# Redesigning a nanobody against a braconid acylphosphatase

The target is an acylphosphatase from Braconidae.

Target sequence: MQNNIGLDFEVFGRVQGVFFRKYTQKKAEELFIKGWCMNTKEGSVVGRLEGDKQKIEEMKEWLRVTGSPQSSIVDVKFKNEQIIDKINYPNFAIKK

Starting nanobody, numbered sequentially along the chain: EVQLVESGGGLVQAGGSLRLSCVASGIYEGQTATAWYRQPPGNERDWVATIIGERIILADSVKGRFTVSRDNAKNTLYLQMNSLEPEDTATYYCWDFINFIWGQGTLVTVSS

Backbone model:
């Protein structure tokens, strides 16, 4: 049986101006993950992921070690990770 | 430093209303991505509502009873809770997605 997982994330490093949010959206869509991401003024990318447990683990690894081709990831924080009753987003959106 | 401070909690009878506030202070660009969570006594923290830009998403358990609004001039997010039930008893927290921080919480007790 599949359990849906939700969590919040923040990615640090050279992650703005390198299409990071667009590649994050594409990866999330590939893994059927819903949520959103956005740039912060401090130079990081924050967002929310909701999806299947196994796909969420794949996404966490991608955010930790891969990112967009031109990015350089220094650190990733994950917070508020919980089993959720339902997916609360219709897609994975880039917020401005 | 950004801090979140919730207020407005208290004791209310079932069927009553309360309005909670979440005030952001310090160097801040506004509460563009914020959520309300609640933690019932002895239980896990449950999601209640999220506001991202102008989009508001409510948990099914509170739809029709709770509403969310924001006053950007005061850096304040509000949770209006109507038709309160004993099951709404919890400590209510706000979470800021941008600064990755929690507030300290405000206790709401709904008596039957």
């Amino acid at each position: 049986m599949q359990n849906n997982i939700g969590l919040d994330f923040e990615v640090f490093g050279r992650v703005q101006g390198v299409f990071f949010r667009k590649y994050t959206q594409k990866k999330a869509e590939e893994l059927f993950i819903k949520g959103w991401c956005m740039n912060t003024k401090e130079g990081s990318v924050v967002g929310r992921l909701e999806g299947d447990k196994q796909k969420i683990e794949e996404m966490k690894e991608w955010l930790r070690v891969t990112g967009s081709p031109q990015s350089s990831i220094v650190d990733v924080k994950f917070k508020n990770e919980q089993i959720i009753d339902k997916i609360n987003y219709p897609n994975f959106a880039i917020k401005k | 430093e950004v801090q979140l401070v919730e207020s407005g909690g208290g004791l209310v009878q079932a069927g009553g209303s309360l309005r909670l506030s979440c005030v952001a202070s310090g160097i801040y660009e506004g509460q563009t991505a914020t959520a309300w969570y609640r933690q019932p006594p002895g239980n896990e923290r449950d999601w209640v509502a999220t506001i991202i830009g102008e989009r508001i998403i409510l948990a099914d358990s509170v739809k029709g009873r709770f509403t969310v609004s924001r006053d950007n001039a005061k850096n304040t997010l509000y949770l209006q809770m109507n038709s309160l039930e004993p099951e709404d008893t919890a400590t209510y927290y706000c979470w800021d997605f941008i600064n990755f921080i929690w507030g300290q919480g405000t206790l709401v007790t709904v008596s039957s």

All structures and outcomes here come from computational prediction rather than measurement, so real binding may differ.

## CDR1 and CDR3 against the target's strands

Q: What does Ala33Phe do in the nanobody's CDR1?

A: Predicted binding is much weaker, and the starting design remains the parent sequence. Ala33 only grazes the target's Trp36, and with phenylalanine there the complex cannot be modelled reliably. The likely reason is that the space beside Trp36 fits a methyl group but not a ring.

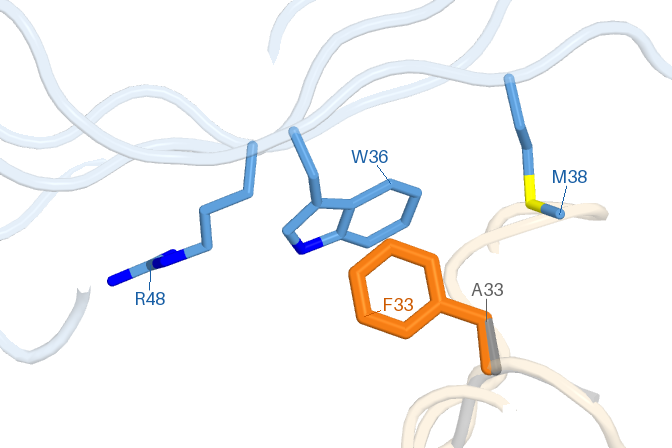
Ala33Phe overlaid on the parent's pose near target Trp36, Met38 and Arg48, with the old side chain gray, the new one orange and target residues blue. In every panel, a dashed line is a polar contact in that particular model; a bond that most other predictions lack is treated as absent in the text.

Q: What about Phe100Lys, in CDR3?

A: This too makes predicted binding far weaker, and it is dropped. Phe100 lies against the target's Asp8, Phe9, Glu10, Lys77 and Lys79, while the lysine variant finds no convincing binding position. Although the patch is rich in charges, its backbone and side-chain carbons offer a surface that probably suits a flat ring better than a flexible, charged chain.

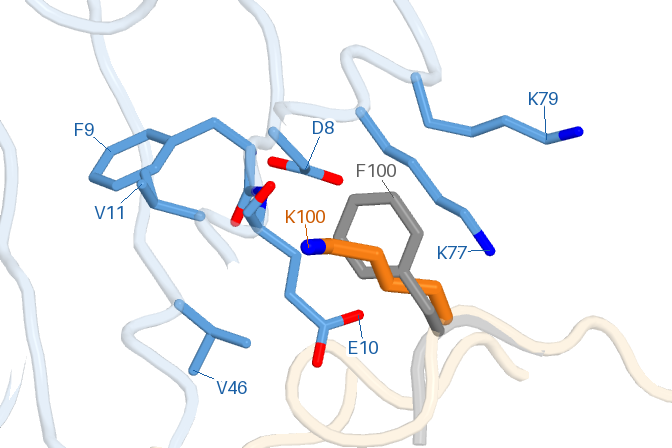
Phe100Lys overlaid on the parent's pose near target Asp8, Phe9, Glu10, Lys77 and Lys79.

## CDR2 and its neighbouring loops

Q: How does Ile56Leu, in CDR2, fare?

A: Predicted binding is stronger, and Leu56 joins the parent sequence. Neither isoleucine nor leucine makes lasting contact with the target here, so the contacts do not explain the gain.

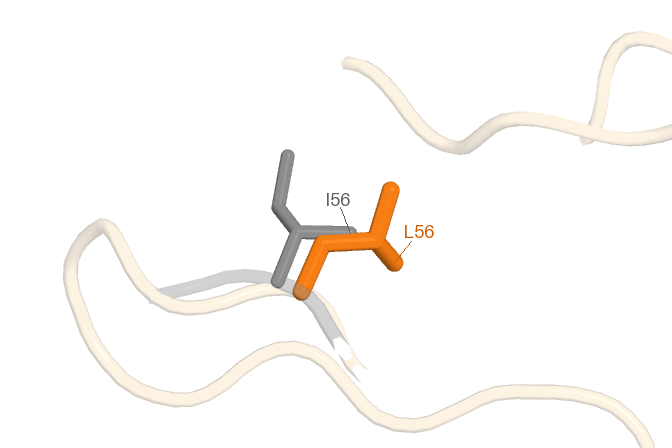
Ile56Leu, with no target residue close enough to draw.

Q: What happens when Thr32Val, Trp95Lys and Phe100Asn come together?

A: The result is much weaker predicted binding, and none is kept. In the parent, CDR1's Thr32 has no stable target contact, whereas CDR3's Trp95 hydrogen-bonds to the target's Asp8 and rests against Asp8 and Lys79. The variant, which has no reliable placement, loses both that ring and Phe100. This is a plausible cause, though the round cannot separate the substitutions.

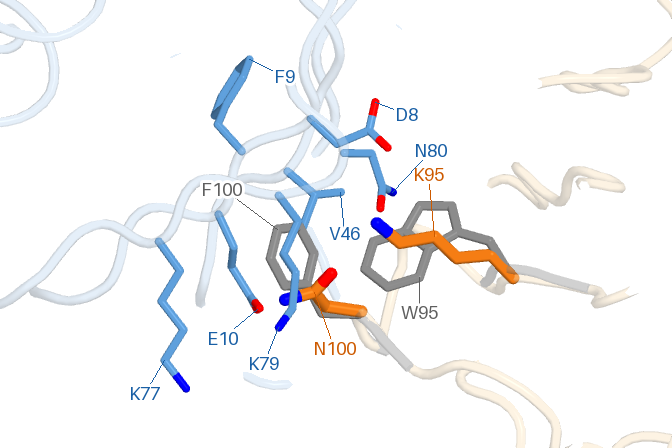
Trp95Lys and Phe100Asn overlaid on the parent's pose near target Asp8, Glu10, Lys77 and Lys79.

Q: How do Glu29Tyr and Ala33Met in CDR1 work with Arg55Tyr in CDR2?

A: Predicted binding is far weaker, so the parent stands. There, Glu29 brushes the target's Lys41, Ala33 now sits against its Trp36, and Arg55 holds no steady contact. The variant's arrangement is too uncertain to read. Crowding by methionine would fit the Ala33Phe result, but either tyrosine could also contribute.

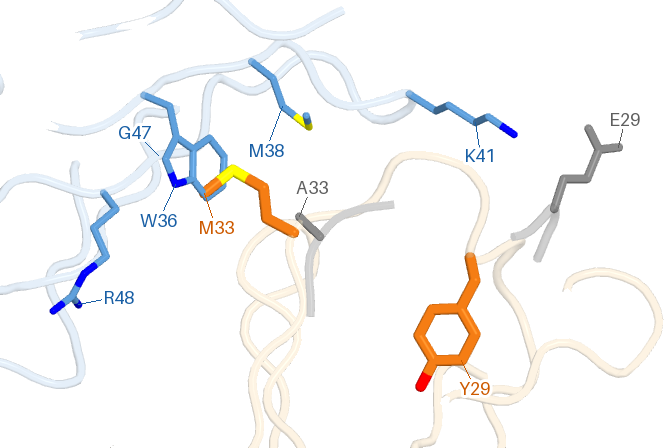
Ala33Met and Glu29Tyr overlaid on the parent's pose near target Trp36, Met38 and Lys41.

Q: What does Arg55Gln do on its own?

A: It gives much stronger predicted binding and is carried forward. Where arginine has no lasting partner, glutamine forms a hydrogen bond to the target's Lys95. Arginine and lysine are both positive, so the gain plausibly comes from replacing a repelling charge with a neutral amide that can accept a hydrogen bond.

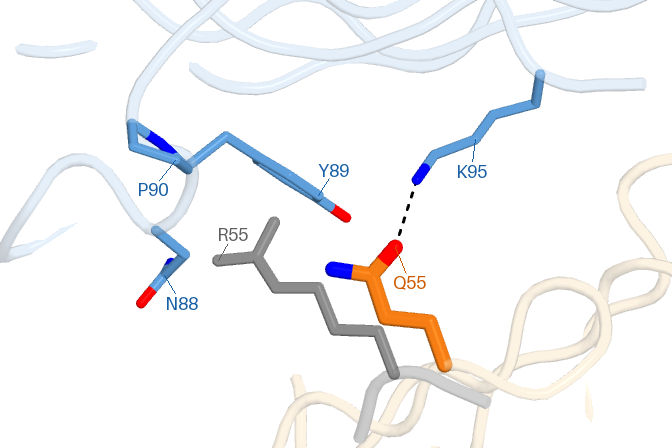
Arg55Gln near target Asn88, Tyr89, Pro90 and Lys95.

Q: What comes of Thr32Leu, Ile98Pro and Phe100Tyr?

A: Together they leave predicted binding much weaker, and all are discarded. The parent's Thr32 lightly touches the target's Met38, and its Ile98, in CDR3, leans on the target's Thr40. No dependable complex emerges for the variant. Proline may distort CDR3, leucine may crowd Met38, or tyrosine's hydroxyl may not fit, so this round is no clean test of another ring at position 100.

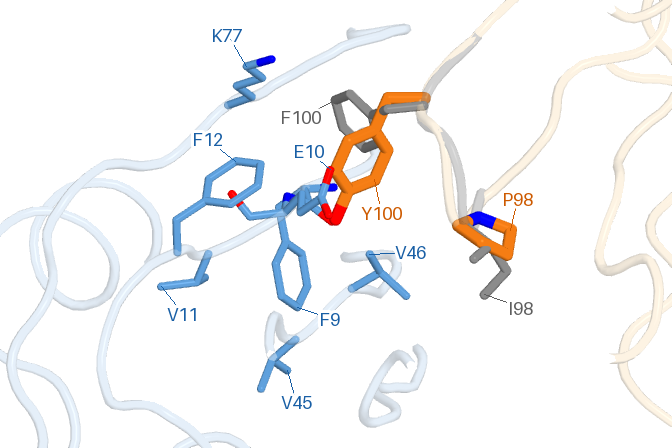
Phe100Tyr and Ile98Pro overlaid on the parent's pose near target Phe9, Glu10, Val46 and Lys77.

Q: And the combination of Ile52Val, Leu58Tyr and Ile98Leu?

A: Predicted binding comes out stronger, and all three enter the parent sequence. In CDR2, the smaller Val52 keeps isoleucine's contacts with the target's Trp36 and Lys95, while position 58 has no steady contact before or after. Leu98 trades packing against the target's Thr40 for light touches on Glu10, Met38, Thr40 and Val46.

Elsewhere, the nanobody's Gln31 gains a hydrogen bond to the backbone of target Asn39, while its Trp95 and Trp102 lose, respectively, packing and a hydrogen bond with target Asn80. The interface seems to settle a little differently, and no single substitution can take the credit.

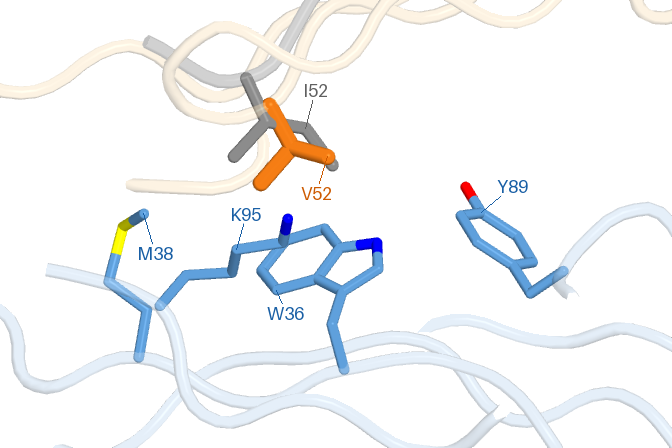
Ile52Val near target Trp36, Met38, Tyr89 and Lys95.

## Position 100 and the CDR1 loop

Q: What is the effect of Tyr28Thr, Gln55Asp and Phe100Ser?

A: Predicted binding becomes far weaker, and the parent is unchanged. Thr28, in CDR1, gives up tyrosine's faint contact with the target's Lys41. Asp55 makes a salt bridge to target Lys95 in place of glutamine's hydrogen bond, but loses the packing against target Tyr89. Ser100 only skims target Glu10, and the nanobody's Gln31 loses its backbone hydrogen bond.

New contacts from the nanobody's Asp60 and Trp95, to target Lys86 and Asn80 respectively, do not compensate. The missing ring is the likeliest cause, which leaves the value of Asp55 open.

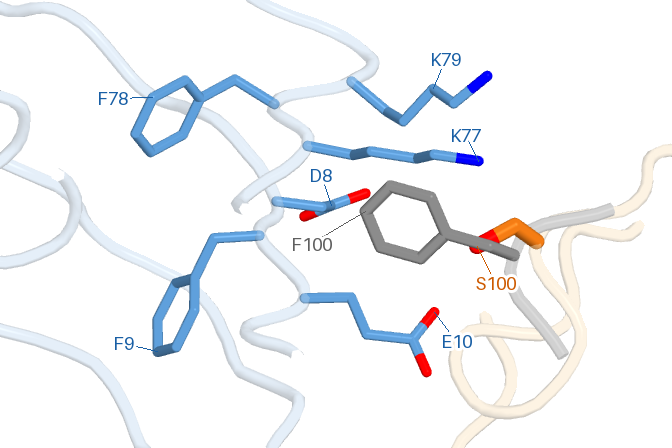
Phe100Ser near target Asp8, Phe9, Glu10, Lys77 and Lys79.

Q: How does the nanobody respond to Ile27Lys, Glu29Val and Phe100Asp?

A: With much weaker predicted binding, so these are set aside. Both CDR1 positions let go of the target's Lys41, which Ile27 grazes and Glu29 holds through a backbone hydrogen bond in the parent. Asp100 touches target Lys79 and forms a salt bridge with it, but also sits near the like-charged Glu10.

The nanobody's Gln31 and Trp95 lose their hydrogen bonds and its Phe97 leaves target Arg48, although framework Tyr37 and Asp60 gain packing. Blame cannot be divided, but the new salt bridge is not enough to offset the losses.

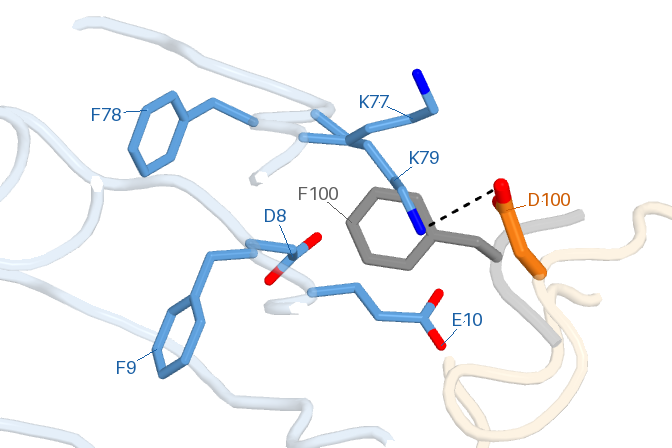
Phe100Asp near target Asp8, Glu10, Lys77 and Lys79.

Q: What follows from Ile27Leu, Ile57Leu and Phe100Pro?

A: Far weaker predicted binding follows, and the parent stays. Its Ile27 is at the fringe of the target's Lys41, and its Ile57, in CDR2, rests on the target's Tyr89. The variant cannot be positioned with confidence. Proline is the natural suspect because it removes the aromatic ring and constrains the backbone, though the leucines may play a part.

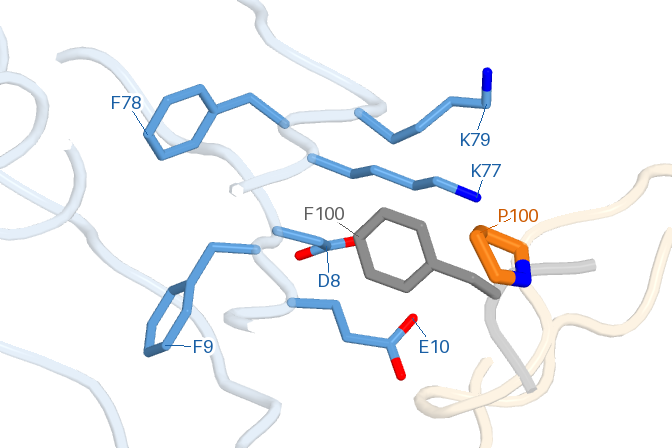
Phe100Pro overlaid on the parent's pose near target Asp8, Phe9, Glu10 and Lys79.

Q: What does Phe100Glu do alone?

A: Predicted binding is much weaker, and the substitution is rejected. Phenylalanine's broad contact gives way to a complex too uncertain to interpret. Glutamate could in principle pair with the target's Lys77 or Lys79, but Asp8 and Glu10 are nearby too. With lysine also failing, neither charge appears to replace the ring.

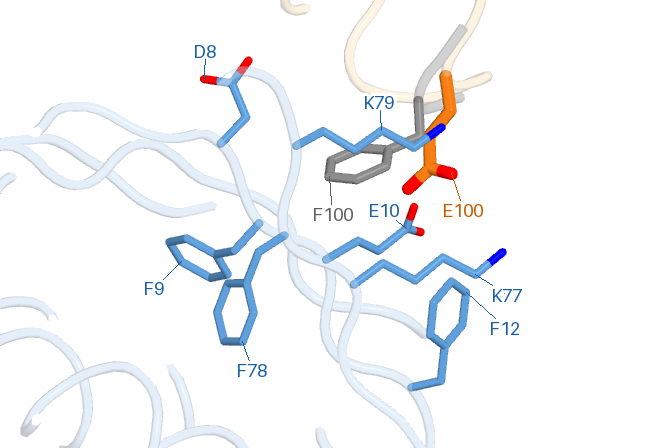
Phe100Glu near target Asp8, Glu10, Lys77 and Lys79.

Q: How about Phe100Leu?

A: Leucine also yields far weaker predicted binding and is not retained. Of the ring's target partners it keeps only Glu10. The nanobody's Trp95 picks up target Asn80, but Gln31 loses target Asn39 and Phe97 loses target Arg48. Hydrophobicity alone seems insufficient, and the ring's breadth and flatness probably matter.

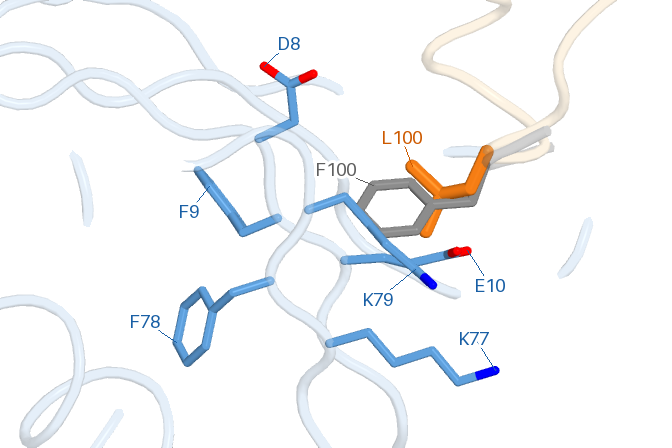
Phe100Leu near target Asp8, Phe9, Glu10, Lys77 and Lys79.

Q: What happens with Phe100Ser by itself?

A: Predicted binding is much weaker, so Phe100 stays. Serine makes only glancing contact with the target's Glu10 and Lys79. The nanobody's Asp60 gains packing with target Lys86, but Gln31 and Phe97 suffer the same losses as with leucine, and Trp95 stops packing against target Asp8. Serine alone is thus enough for a large drop like that of the earlier round containing it.

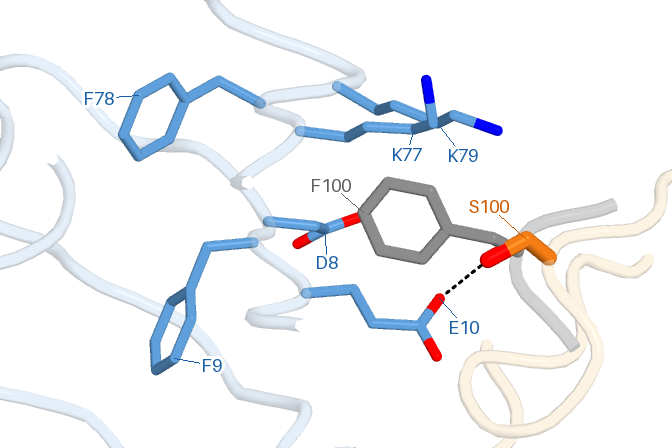
Phe100Ser as a lone substitution, near target Asp8, Glu10, Lys77 and Lys79.

Q: And Ile27Leu by itself?

A: Predicted binding is essentially unchanged, and the parent keeps Ile27. Leucine loses the marginal contact with the target's Lys41 at no evident cost. That suggests the contact matters little, and that this substitution is not the main problem in its earlier combination.

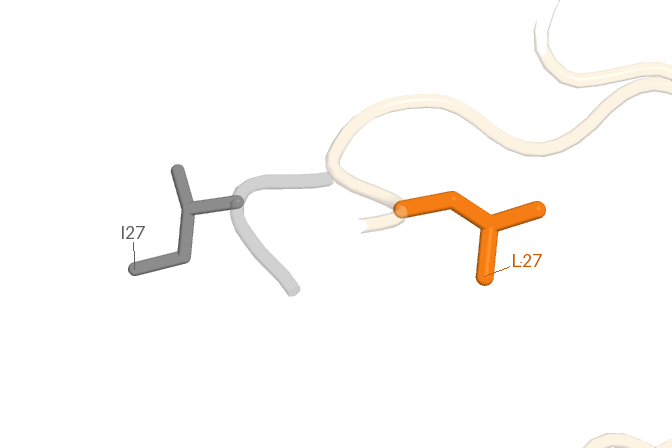
Ile27Leu with the parent overlaid on the new pose, and no target residue close enough to draw.

Q: Where does Phe100Ala lead?

A: It leads to far weaker predicted binding and is left behind. Alanine makes no steady contact with the target. As with serine, the nanobody's Gln31 loses its hydrogen bond to target Asn39, and Trp95 and Phe97 lose packing with target Asp8 and Arg48, respectively. These recurring losses suggest that Phe100 also holds other parts of the interface in place.

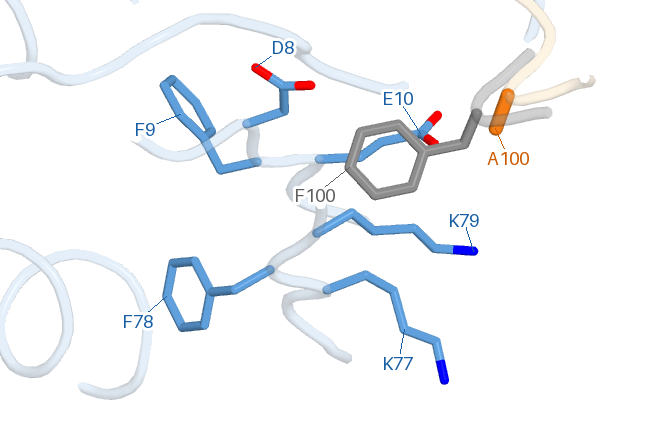
Phe100Ala near target Asp8, Phe9, Glu10, Lys77 and Lys79.

## The base of CDR3

Q: What does Trp95Ser do?

A: It makes predicted binding much weaker and is not adopted. Tryptophan both hydrogen-bonds to the target's Asp8 and covers Asp8 and Lys79, whereas the serine variant has no trustworthy placement. Serine can donate a hydrogen bond too, but probably lacks the necessary reach and surface.

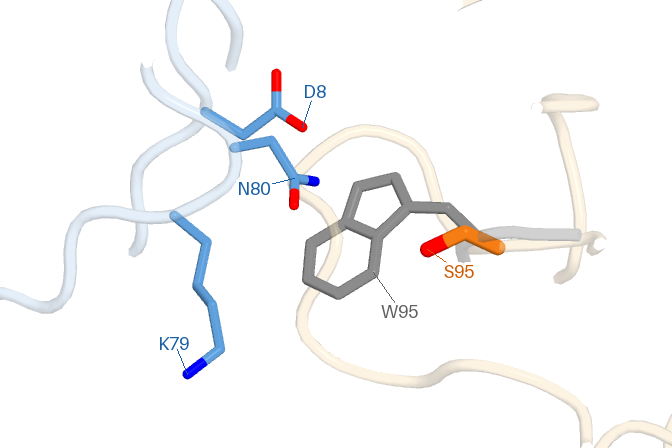
Trp95Ser overlaid on the parent's pose near target Asp8, Lys79 and Asn80.

Q: How does Trp95Val compare with the parent?

A: Predicted binding is far weaker, and Trp95 remains. Once more the complex cannot be modelled reliably. Valine is hydrophobic but small, and its side chain offers no hydrogen bond to the target's Asp8. Together with serine, it suggests that this site favors tryptophan's combination of a broad ring and a donor.

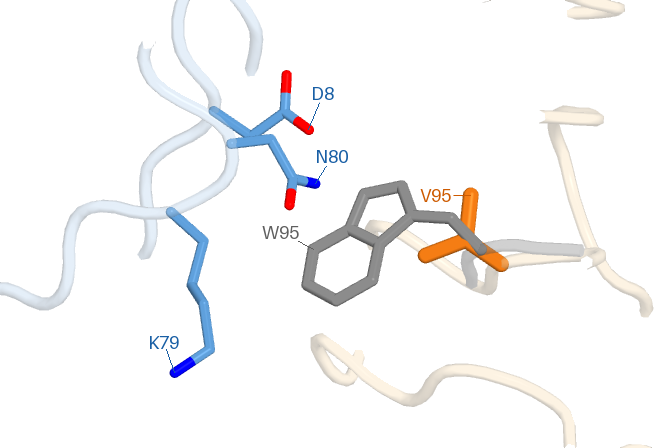
Trp95Val overlaid on the parent's pose near target Asp8, Lys79 and Asn80.

## The whole interface

The best design carries Ile52Val, Arg55Gln, Ile56Leu, Leu58Tyr and Ile98Leu. Its predicted binding is much stronger than the starting nanobody's, and its interface is modelled with confidence.

Final sequence: EVQLVESGGGLVQAGGSLRLSCVASGIYEGQTATAWYRQPPGNERDWVATIVGEQLIYADSVKGRFTVSRDNAKNTLYLQMNSLEPEDTATYYCWDFLNFIWGQGTLVTVSS

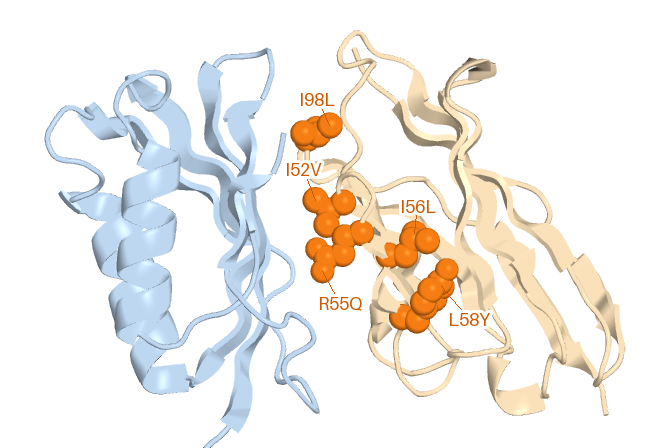
The final complex, with the target pale blue, the nanobody pale orange and the side chains that differ from the start as orange spheres.

Above all, the predictions favor aromatic CDR3 side chains on the target's strands. Phe100 spans target Asp8, Phe9, Glu10, Lys77 and Lys79, and Trp95 adds packing and a hydrogen bond at Asp8. Phe97, never varied, lies against target Asp8, Trp36 and Arg48.

Beside the target's Trp36 and Met38, they favor a small residue at nanobody position 33, with valine or isoleucine fitting at 52. Near the target's Lys95, neutral glutamine at 55 gives the clearest single gain. Leu56 helps for reasons the contacts do not reveal, while Val52, Tyr58 and Leu98 are supported only as a set.

Around this core, the nanobody's Glu29 and Gln31 hydrogen-bond to target Lys41 and Asn39, and Ile57 rests on target Tyr89. Its framework residues Arg45, Trp47, Asp60 and Trp102 meet target Gln82, Asn88, Lys86 and Asn80, respectively, though none of these is tested.

The predictions disfavor bulk at nanobody position 33, arginine at 55, a small side chain at 95, and small, aliphatic or charged replacements at 100. Even where the target's surface is charged, they favor keeping a well-seated ring over trading it for a possible salt bridge.